# Tuning a minibinder against a plant response regulator domain

The starting design is an 83-residue minibinder that sets two helices and part of a sheet against its target, a response regulatory domain-containing protein from Mesangiospermae.

Target sequence: MGSGGFSSGSSSMASLMENGDHVPHVLAVDDNIIDRKLIEKLLQKSSCKVTTAENGPRALEFLGLGDHDRLNSLEGNISKVNLIITDYCMPGMTGYDLLKKIKESSVMKEVPVVIMSSENVPTRINKCLEEGAQMFMLKPLKQSDIKRLRCHLVNSRG

Starting binder: MSEEEEIVSFLEKEMKKPGRVIRYVYEDPDNPNIRYEYKLEGGELWRIINEGGKVTEEKITARELAESILFAERFDYETIRVQ

The two are predicted to dock like this:
Amino acid sequence: MGSGGFSSGSSSMASLMENGDHVPHVLAVDDNIIDRKLIEKLLQKSSCKVTTAENGPRALEFLGLGDHDRLNSLEGNISKVNLIITDYCMPGMTGYDLLKKIKESSVMKEVPVVIMSSENVPTRINKCLEEGAQMFMLKPLKQSDIKRLRCHLVNSRG
Amino acid sequence: MSEEEEIVSFLEKEMKKPGRVIRYVYEDPDNPNIRYEYKLEGGELWRIINEGGKVTEEKITARELAESILFAERFDYETIRVQ
């Protein structure tokens, strides 16, 4: 599990007051800069620390799962990412490919992964959920979708 | 590179891809009578303004679209991606 210190959800407004000590950290992955900026804005408005990546390989580098990072694995995973949200359709490495790489890691497999897509394709949805995605969401995300994400962060404890 | 220049660069690359279609709708929560739609279609960028049912369409540059996106984000316009 990521940080076990996120326990500030006992009262709705008090949990925001505790964010200074432990703020959920979300890695958001999307090759479309416009969509990447939109999701970053939504997450920040919900009191999340956000790191963005423009593709799967950059996301893996941040997580310490890049090819050369396997020789220096401590650097990426020290970031304490609490949730990864990724677009499905990205050139080269899709969100599904990224999901598989994350779930192969004994360290990162416990971090929830959420897939975003502009398309409601049932076979893609099922494939992602079977591979261990926490959720599949249709873009554009709304503030209500972010509230659902945060609910899972608060409730996901090992 | 500035945030605007990153968006311009992205848009200019997308404009060169054959068949690429991108469409966004922005709504000012303080003025629901006006909807702004921006799209990439046929290698061109378009601004479509619907004001109380009156529709204006015009070609715009990547810089104009980037400026509009950043303005909408700063002033909390509701953004809807339409495929």
């Amino acid at each position: 599990m990521g940080s076990g210190g996120f326990s500030s959800g006992s009262s709705s407004m008090a949990s925001l007051m505790e964010n200074g000590d432990h703020v959920p950290h979300v890695l958001a992955v999307d090759d479309n800069i416009i969509d990447r900026k939109l999701i970053e804005k939504l997450l920040q408005k919900s009191s999340c620390k956000v790191t963005t990546a423009e593709n799967g390989p950059r996301a893996l580098e941040f997580l310490g799962l890049g090819d050369h990072d396997r020789l220096n694995s401590l650097e990426g995973n020290i970031s304490k990412v609490n949730l990864i949200i990724t677009d499905y359709c990205m050139p080269g490495m899709t969100g599904y490919d990224l999901l598989k790489k994350i779930k192969e890691s004994s360290v990162m497999k416990e971090v929830p992964v959420v897939i975003m897509s502009s398309e409601n394709v049932p076979t893609r949805i099922n494939k992602c959920l079977e591979e261990g995605a926490q959720m599949f969401m249709l873009k554009p995300l709304k503030q209500s979708d972010i509230k659902r994400l945060r609910c899972h962060l608060v409730n996901s404890r090992g | 590179m500035s945030e605007e220049e990153e968006i311009v660069s992205f848009l200019e690359k997308e404009m060169k891809k054959p068949g690429r279609v991108i469409r966004y709708v922005y709504e000012d929560p303080d003025n629901p009578n006006i909807r702004y739609e921006y799209k990439l279609e046929g290698g061109e960028l378009w601004r479509i303004i619907n004001e109380g049912g009156k529709v204006t369409e015009e070609k715009i540059t990547a810089r104009e679209l980037a400026e509009s996106i950043l303005f909408a984000e700063r002033f909390d316009y509701e953004t809807i991606r339409v495929q």

The site centers on a helical stretch of the target, where hydrophobic I33, I34 and L38 lie beside lysines K37, K41 and K45. The binder's first helix covers I33 and I34, while its E3 and D76 pair with the lysines. Its sheet reaches target N32 and D35 and approaches the loop carrying K139 and P140.

All structures here are predicted, and the outcomes are computed from them rather than measured. Each design adds mutations to the working design, the best so far.

## E3N+D76Q

E3N+D76Q ranks worse than the start. Binder E3, in helix 1, forms a salt bridge with target K37, and loop residue D76 bridges to K41 and K45. With neutral amides at both positions, the binder cannot be placed reliably. Lost charge pairing is the likely cause, though the two mutations cannot be separated.

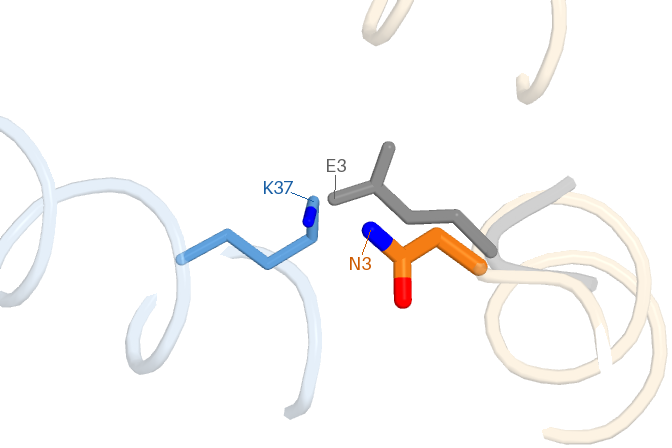
E3N near target K37, overlaid on the earlier pose, with the old side chain gray, the new one orange and the target residue blue. Dashes in these pictures mark polar contacts in a single prediction; the description keeps to bonds found in a majority of the models.

## L11I+Y24S

L11I+Y24S is also predicted to be harmful. L11 in helix 1 only grazes target I34, whereas Y24 in strand 1 rests against it and hydrogen-bonds to N32. No dependable pose emerges. I suspect the missing ring, but L11I may contribute.

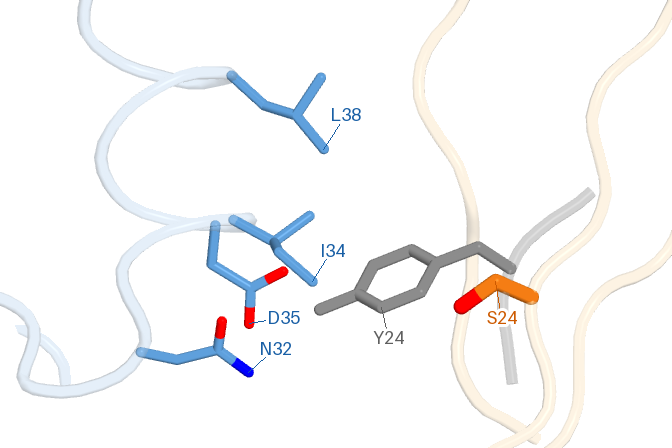
Y24S overlaid on the earlier pose, with target N32, I34, D35 and L38.

## E73R

The calculation disfavors E73R. The original glutamate, in helix 2, makes a backbone hydrogen bond with target K41, and the arginine variant has no convincing placement. A positive side chain is probably unwelcome so close to the target's lysines.

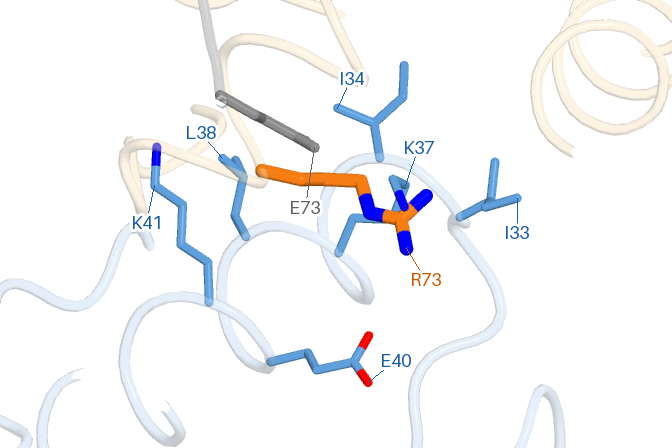
E73R superimposed on the earlier pose, near target K37, L38, E40 and K41.

## E73M

With E73M, predicted affinity rises sharply. Methionine keeps the backbone hydrogen bond to target K41 and adds packing against I34, K37 and L38. A flexible, nonpolar chain seems to suit this spot, where even lysine offers a hydrocarbon stem to lean on. This becomes the working design.

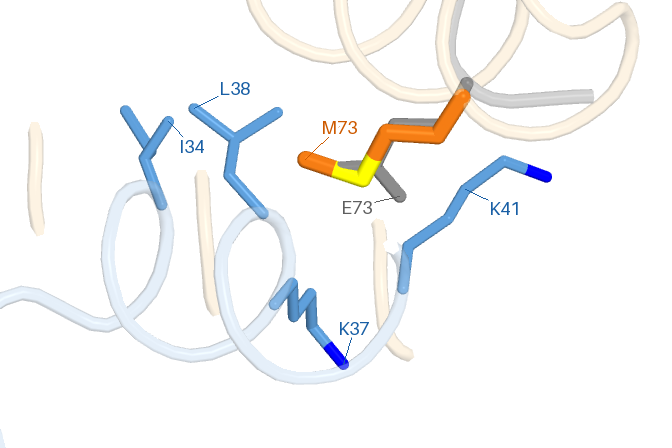
E73M among target I34, K37, L38 and K41.

## R81E

R81E is expected to enhance affinity further. In strand 5, arginine forms a salt bridge with target D35 and touches P140, but sits near the like-charged K139. Glutamate gives up the bridge and only brushes P140, while neighboring binder V82 settles onto K139 and P140. Relief of repulsion and the new packing plausibly outweigh the lost bridge. R81E is carried forward with E73M.

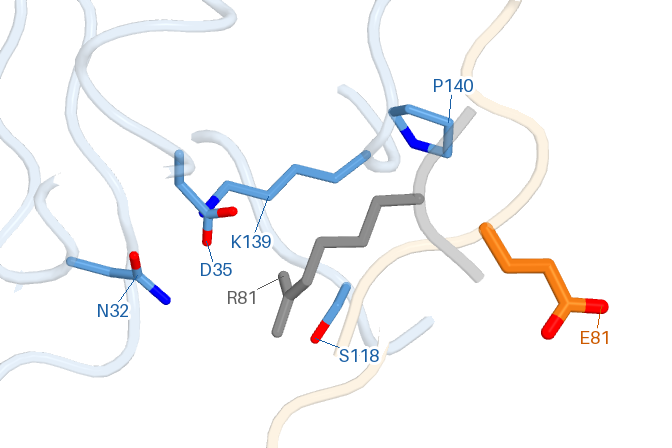
R81E with target D35, S118, K139 and P140.

## Y24V

Y24V ranks far worse. In the working design, Y24 hydrogen-bonds to target N32 and D35 and lies against I34 and D35. Valine, apparently too short, makes no lasting contact, and binder V82 also comes away from K139 and P140.

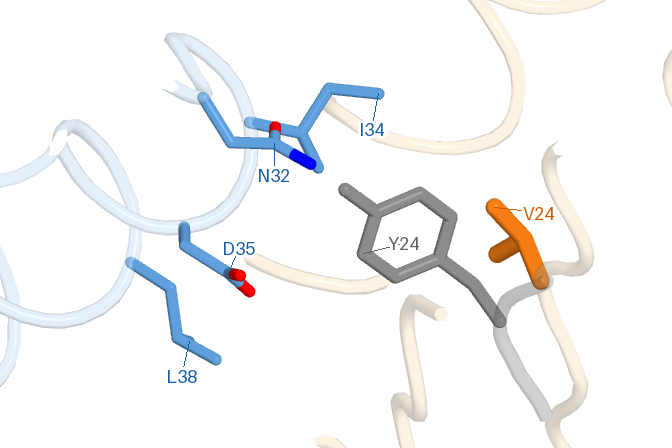
Y24V facing target N32, I34, D35 and L38.

## Y24F

Predicted affinity falls steeply with Y24F too. Phenylalanine keeps the ring but cannot hydrogen-bond to target N32 and D35, and it fails to stay in contact. Binder I80 picks up L38, but I7 loses I34, T79 loses P140 and V82 loses K139. Taken with the serine and valine designs, this suggests that the hydroxyl, held at a tyrosine's reach, helps seat the interface.

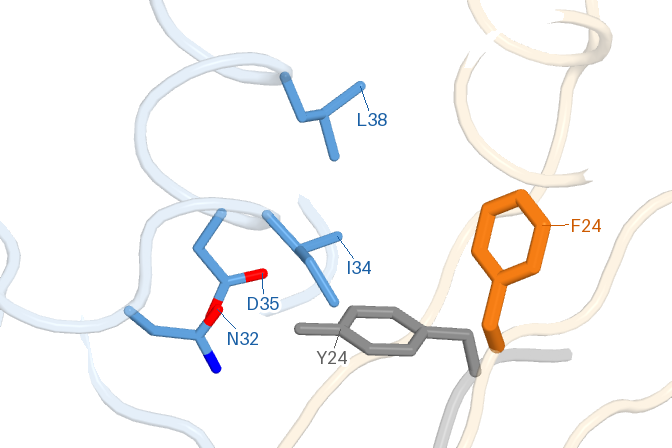
Y24F beside target N32, I34, D35 and L38.

## E81Y

E81Y is expected to reduce affinity. Both side chains merely skim target P140, but with tyrosine, binder V82 loses its contact with K139. Glutamate's advantage over arginine and tyrosine may come from its negative charge near that lysine, although no salt bridge is seen.

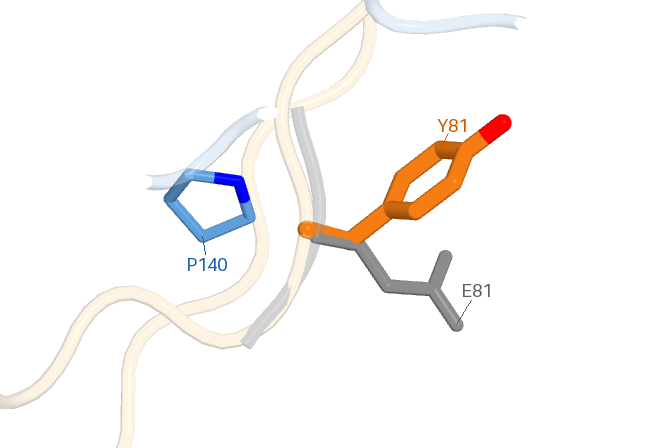
E81Y next to target P140.

## M73Y+D76W

M73Y+D76W is strongly disfavored. Bulky aromatics replace both the methionine nestled against target I34, K37 and L38 and the aspartate paired with K41 and K45, leaving the binder without a trustworthy pose. Crowding, lost charge pairing or both could be responsible.

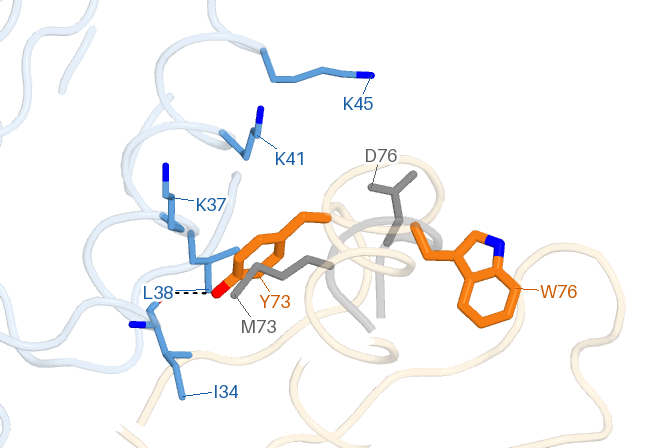
M73Y+D76W with target I34, K37, L38, K41 and K45.

## F10W+T79E

F10W+T79E ranks far below the working design. In helix 1, tryptophan covers target N32, I33 and I34, as phenylalanine does. In strand 5, glutamate loses the threonine's contact with P140, and binder V82 lifts off K139 and P140. The losses point toward T79E, but this pair alone cannot establish that.

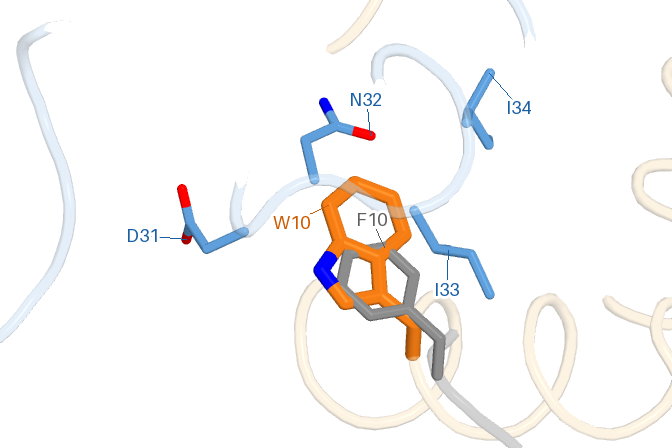
The F10W mutation of this pair, with target D31, N32, I33 and I34.

## Y26V

Y26V is predicted to be harmful. Neither residue at this strand 1 position touches the target consistently, so the effect looks indirect. Binder E6 loses its salt bridge to K37, Y24 its packing against D35 and I69 its contact with I34, while E81 ends up near the like-charged D35. New contacts from I7 to target I33 and from I80 to P140 evidently do not compensate. Y26 may support the binding face from within.

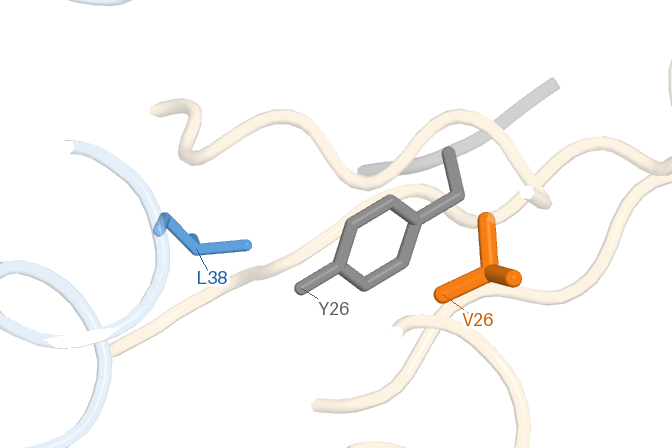
Y26V shown with target L38.

## I7K

I7K brings a large drop in predicted affinity. The helix 1 isoleucine lies against target I34 and K37, and with lysine the binder's placement becomes uncertain. The mutation probably pushes a charge onto a hydrophobic patch, right beside another positive charge.

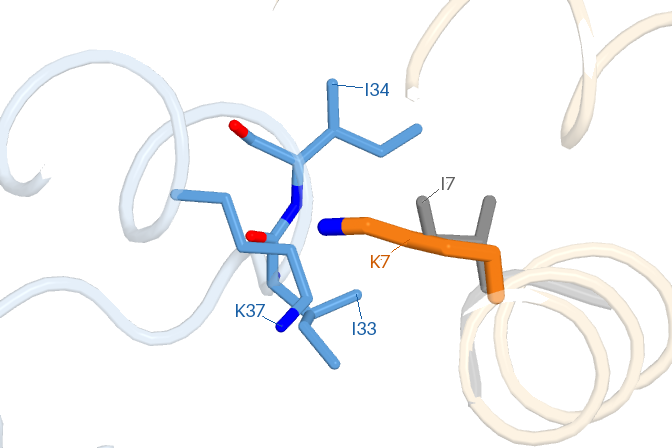
I7K overlaid on the earlier pose, with target I33, I34 and K37.

## L65F+T79L

The calculation favors L65F+T79L. Leucine at 79 retains the contact with target P140 and also reaches L38. In helix 2, F65 lightly touches I34, where L65 has no persistent contact, while binder I69 eases off that residue. Broader hydrophobic coverage is a reasonable explanation, but neither mutation is tested alone. Both join the working design.

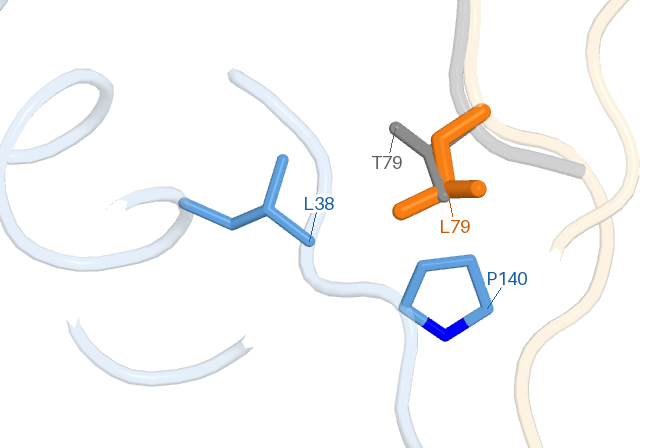
T79L with target L38 and P140.

## E6Y

E6Y is expected to reduce affinity greatly. Tyrosine preserves this helix 1 position's packing against target I33 but forfeits the salt bridge to K37. The negative charge therefore appears to be what matters.

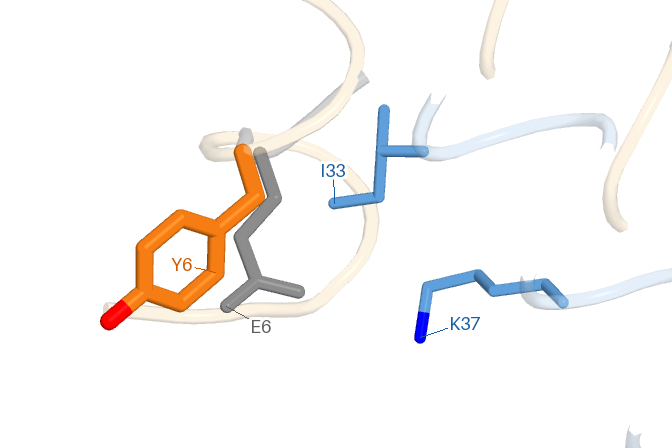
E6Y beside target I33 and K37.

## F10W

On its own, F10W is predicted to be harmless, ranking about level with the working design. Either ring covers target N32, I33 and I34, and F10 is retained. This strengthens the case against T79E in the earlier pair, although the background has since changed.

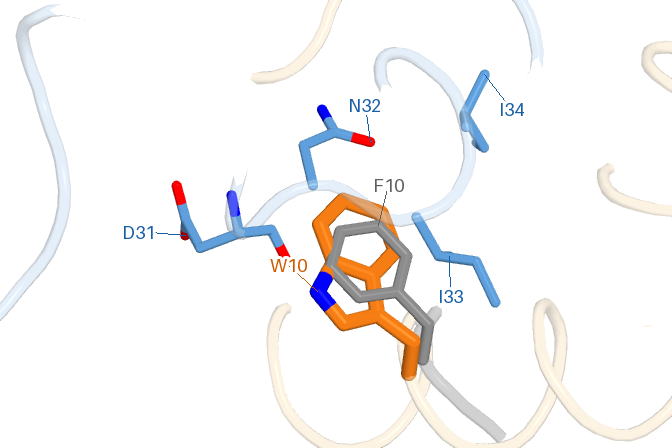
F10W alone, with target D31, N32, I33 and I34.

## I69K

I69K ranks much worse. In the working design this helix 2 isoleucine only grazes target I34, and lysine makes no stable contact. Yet binder E3, I7 and M73 all lose their interactions with K37. A charge at the edge of the hydrophobic patch may disturb how both helices sit.

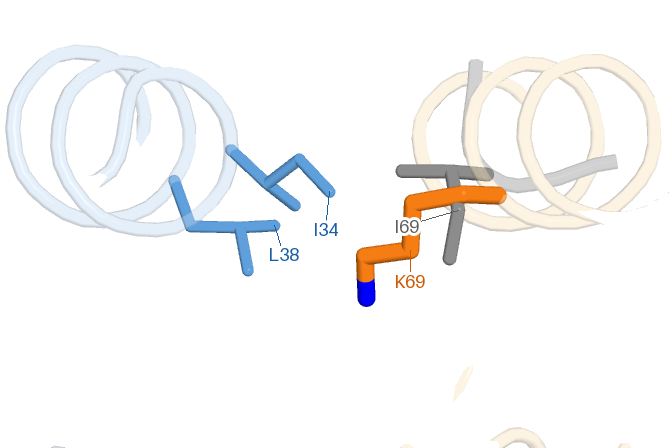
I69K near target I34 and L38.

## E3R

Predicted affinity falls sharply with E3R. Glutamate both rests against target K37 and forms a salt bridge with it, whereas the arginine variant yields no reliable pose. Reversing the charge presumably turns attraction into repulsion, consistent with the poorer ranking of the design containing E3N.

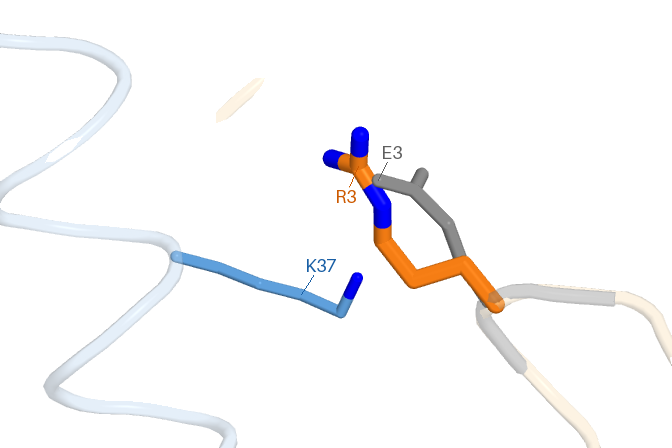
E3R superimposed on the earlier pose, beside target K37.

## The final design

The best design overall carries L65F+E73M+T79L+R81E. It ranks far better than the start, and its interface is predicted with confidence.

Final binder: MSEEEEIVSFLEKEMKKPGRVIRYVYEDPDNPNIRYEYKLEGGELWRIINEGGKVTEEKITAREFAESILFAMRFDYELIEVQ

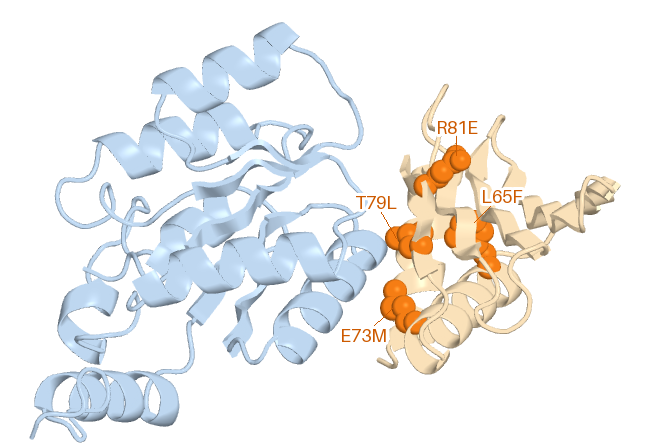
The final complex, with the target pale blue, the binder pale orange and the side chains of L65F+E73M+T79L+R81E as orange spheres.

## What this target wants from a binder

The predictions favor a hydrophobic center bordered by acidic residues. Binder I7, F10 and M73 cover the surface around target I33, I34, K37 and L38, and L79 and V82 extend that coverage to P140. Position 73 does best with flexible, nonpolar methionine, while position 10 accepts phenylalanine or tryptophan. Position 24 calls for tyrosine, which combines packing with hydrogen bonds to target N32 and D35.

Around that center, the calculation prefers binder E3 and E6 facing target K37, D76 facing K41 and K45, and glutamate at 81 near the K139 loop. It also favors keeping Y26, despite its lack of steady contact. F65 and L79 are supported only as a pair.

The changes predicted to hurt are positive charges at binder positions 3, 7, 69 and 73, removal of the acids that pair with the target's lysines, replacement of Y24 even by phenylalanine, and probably an acid at 79.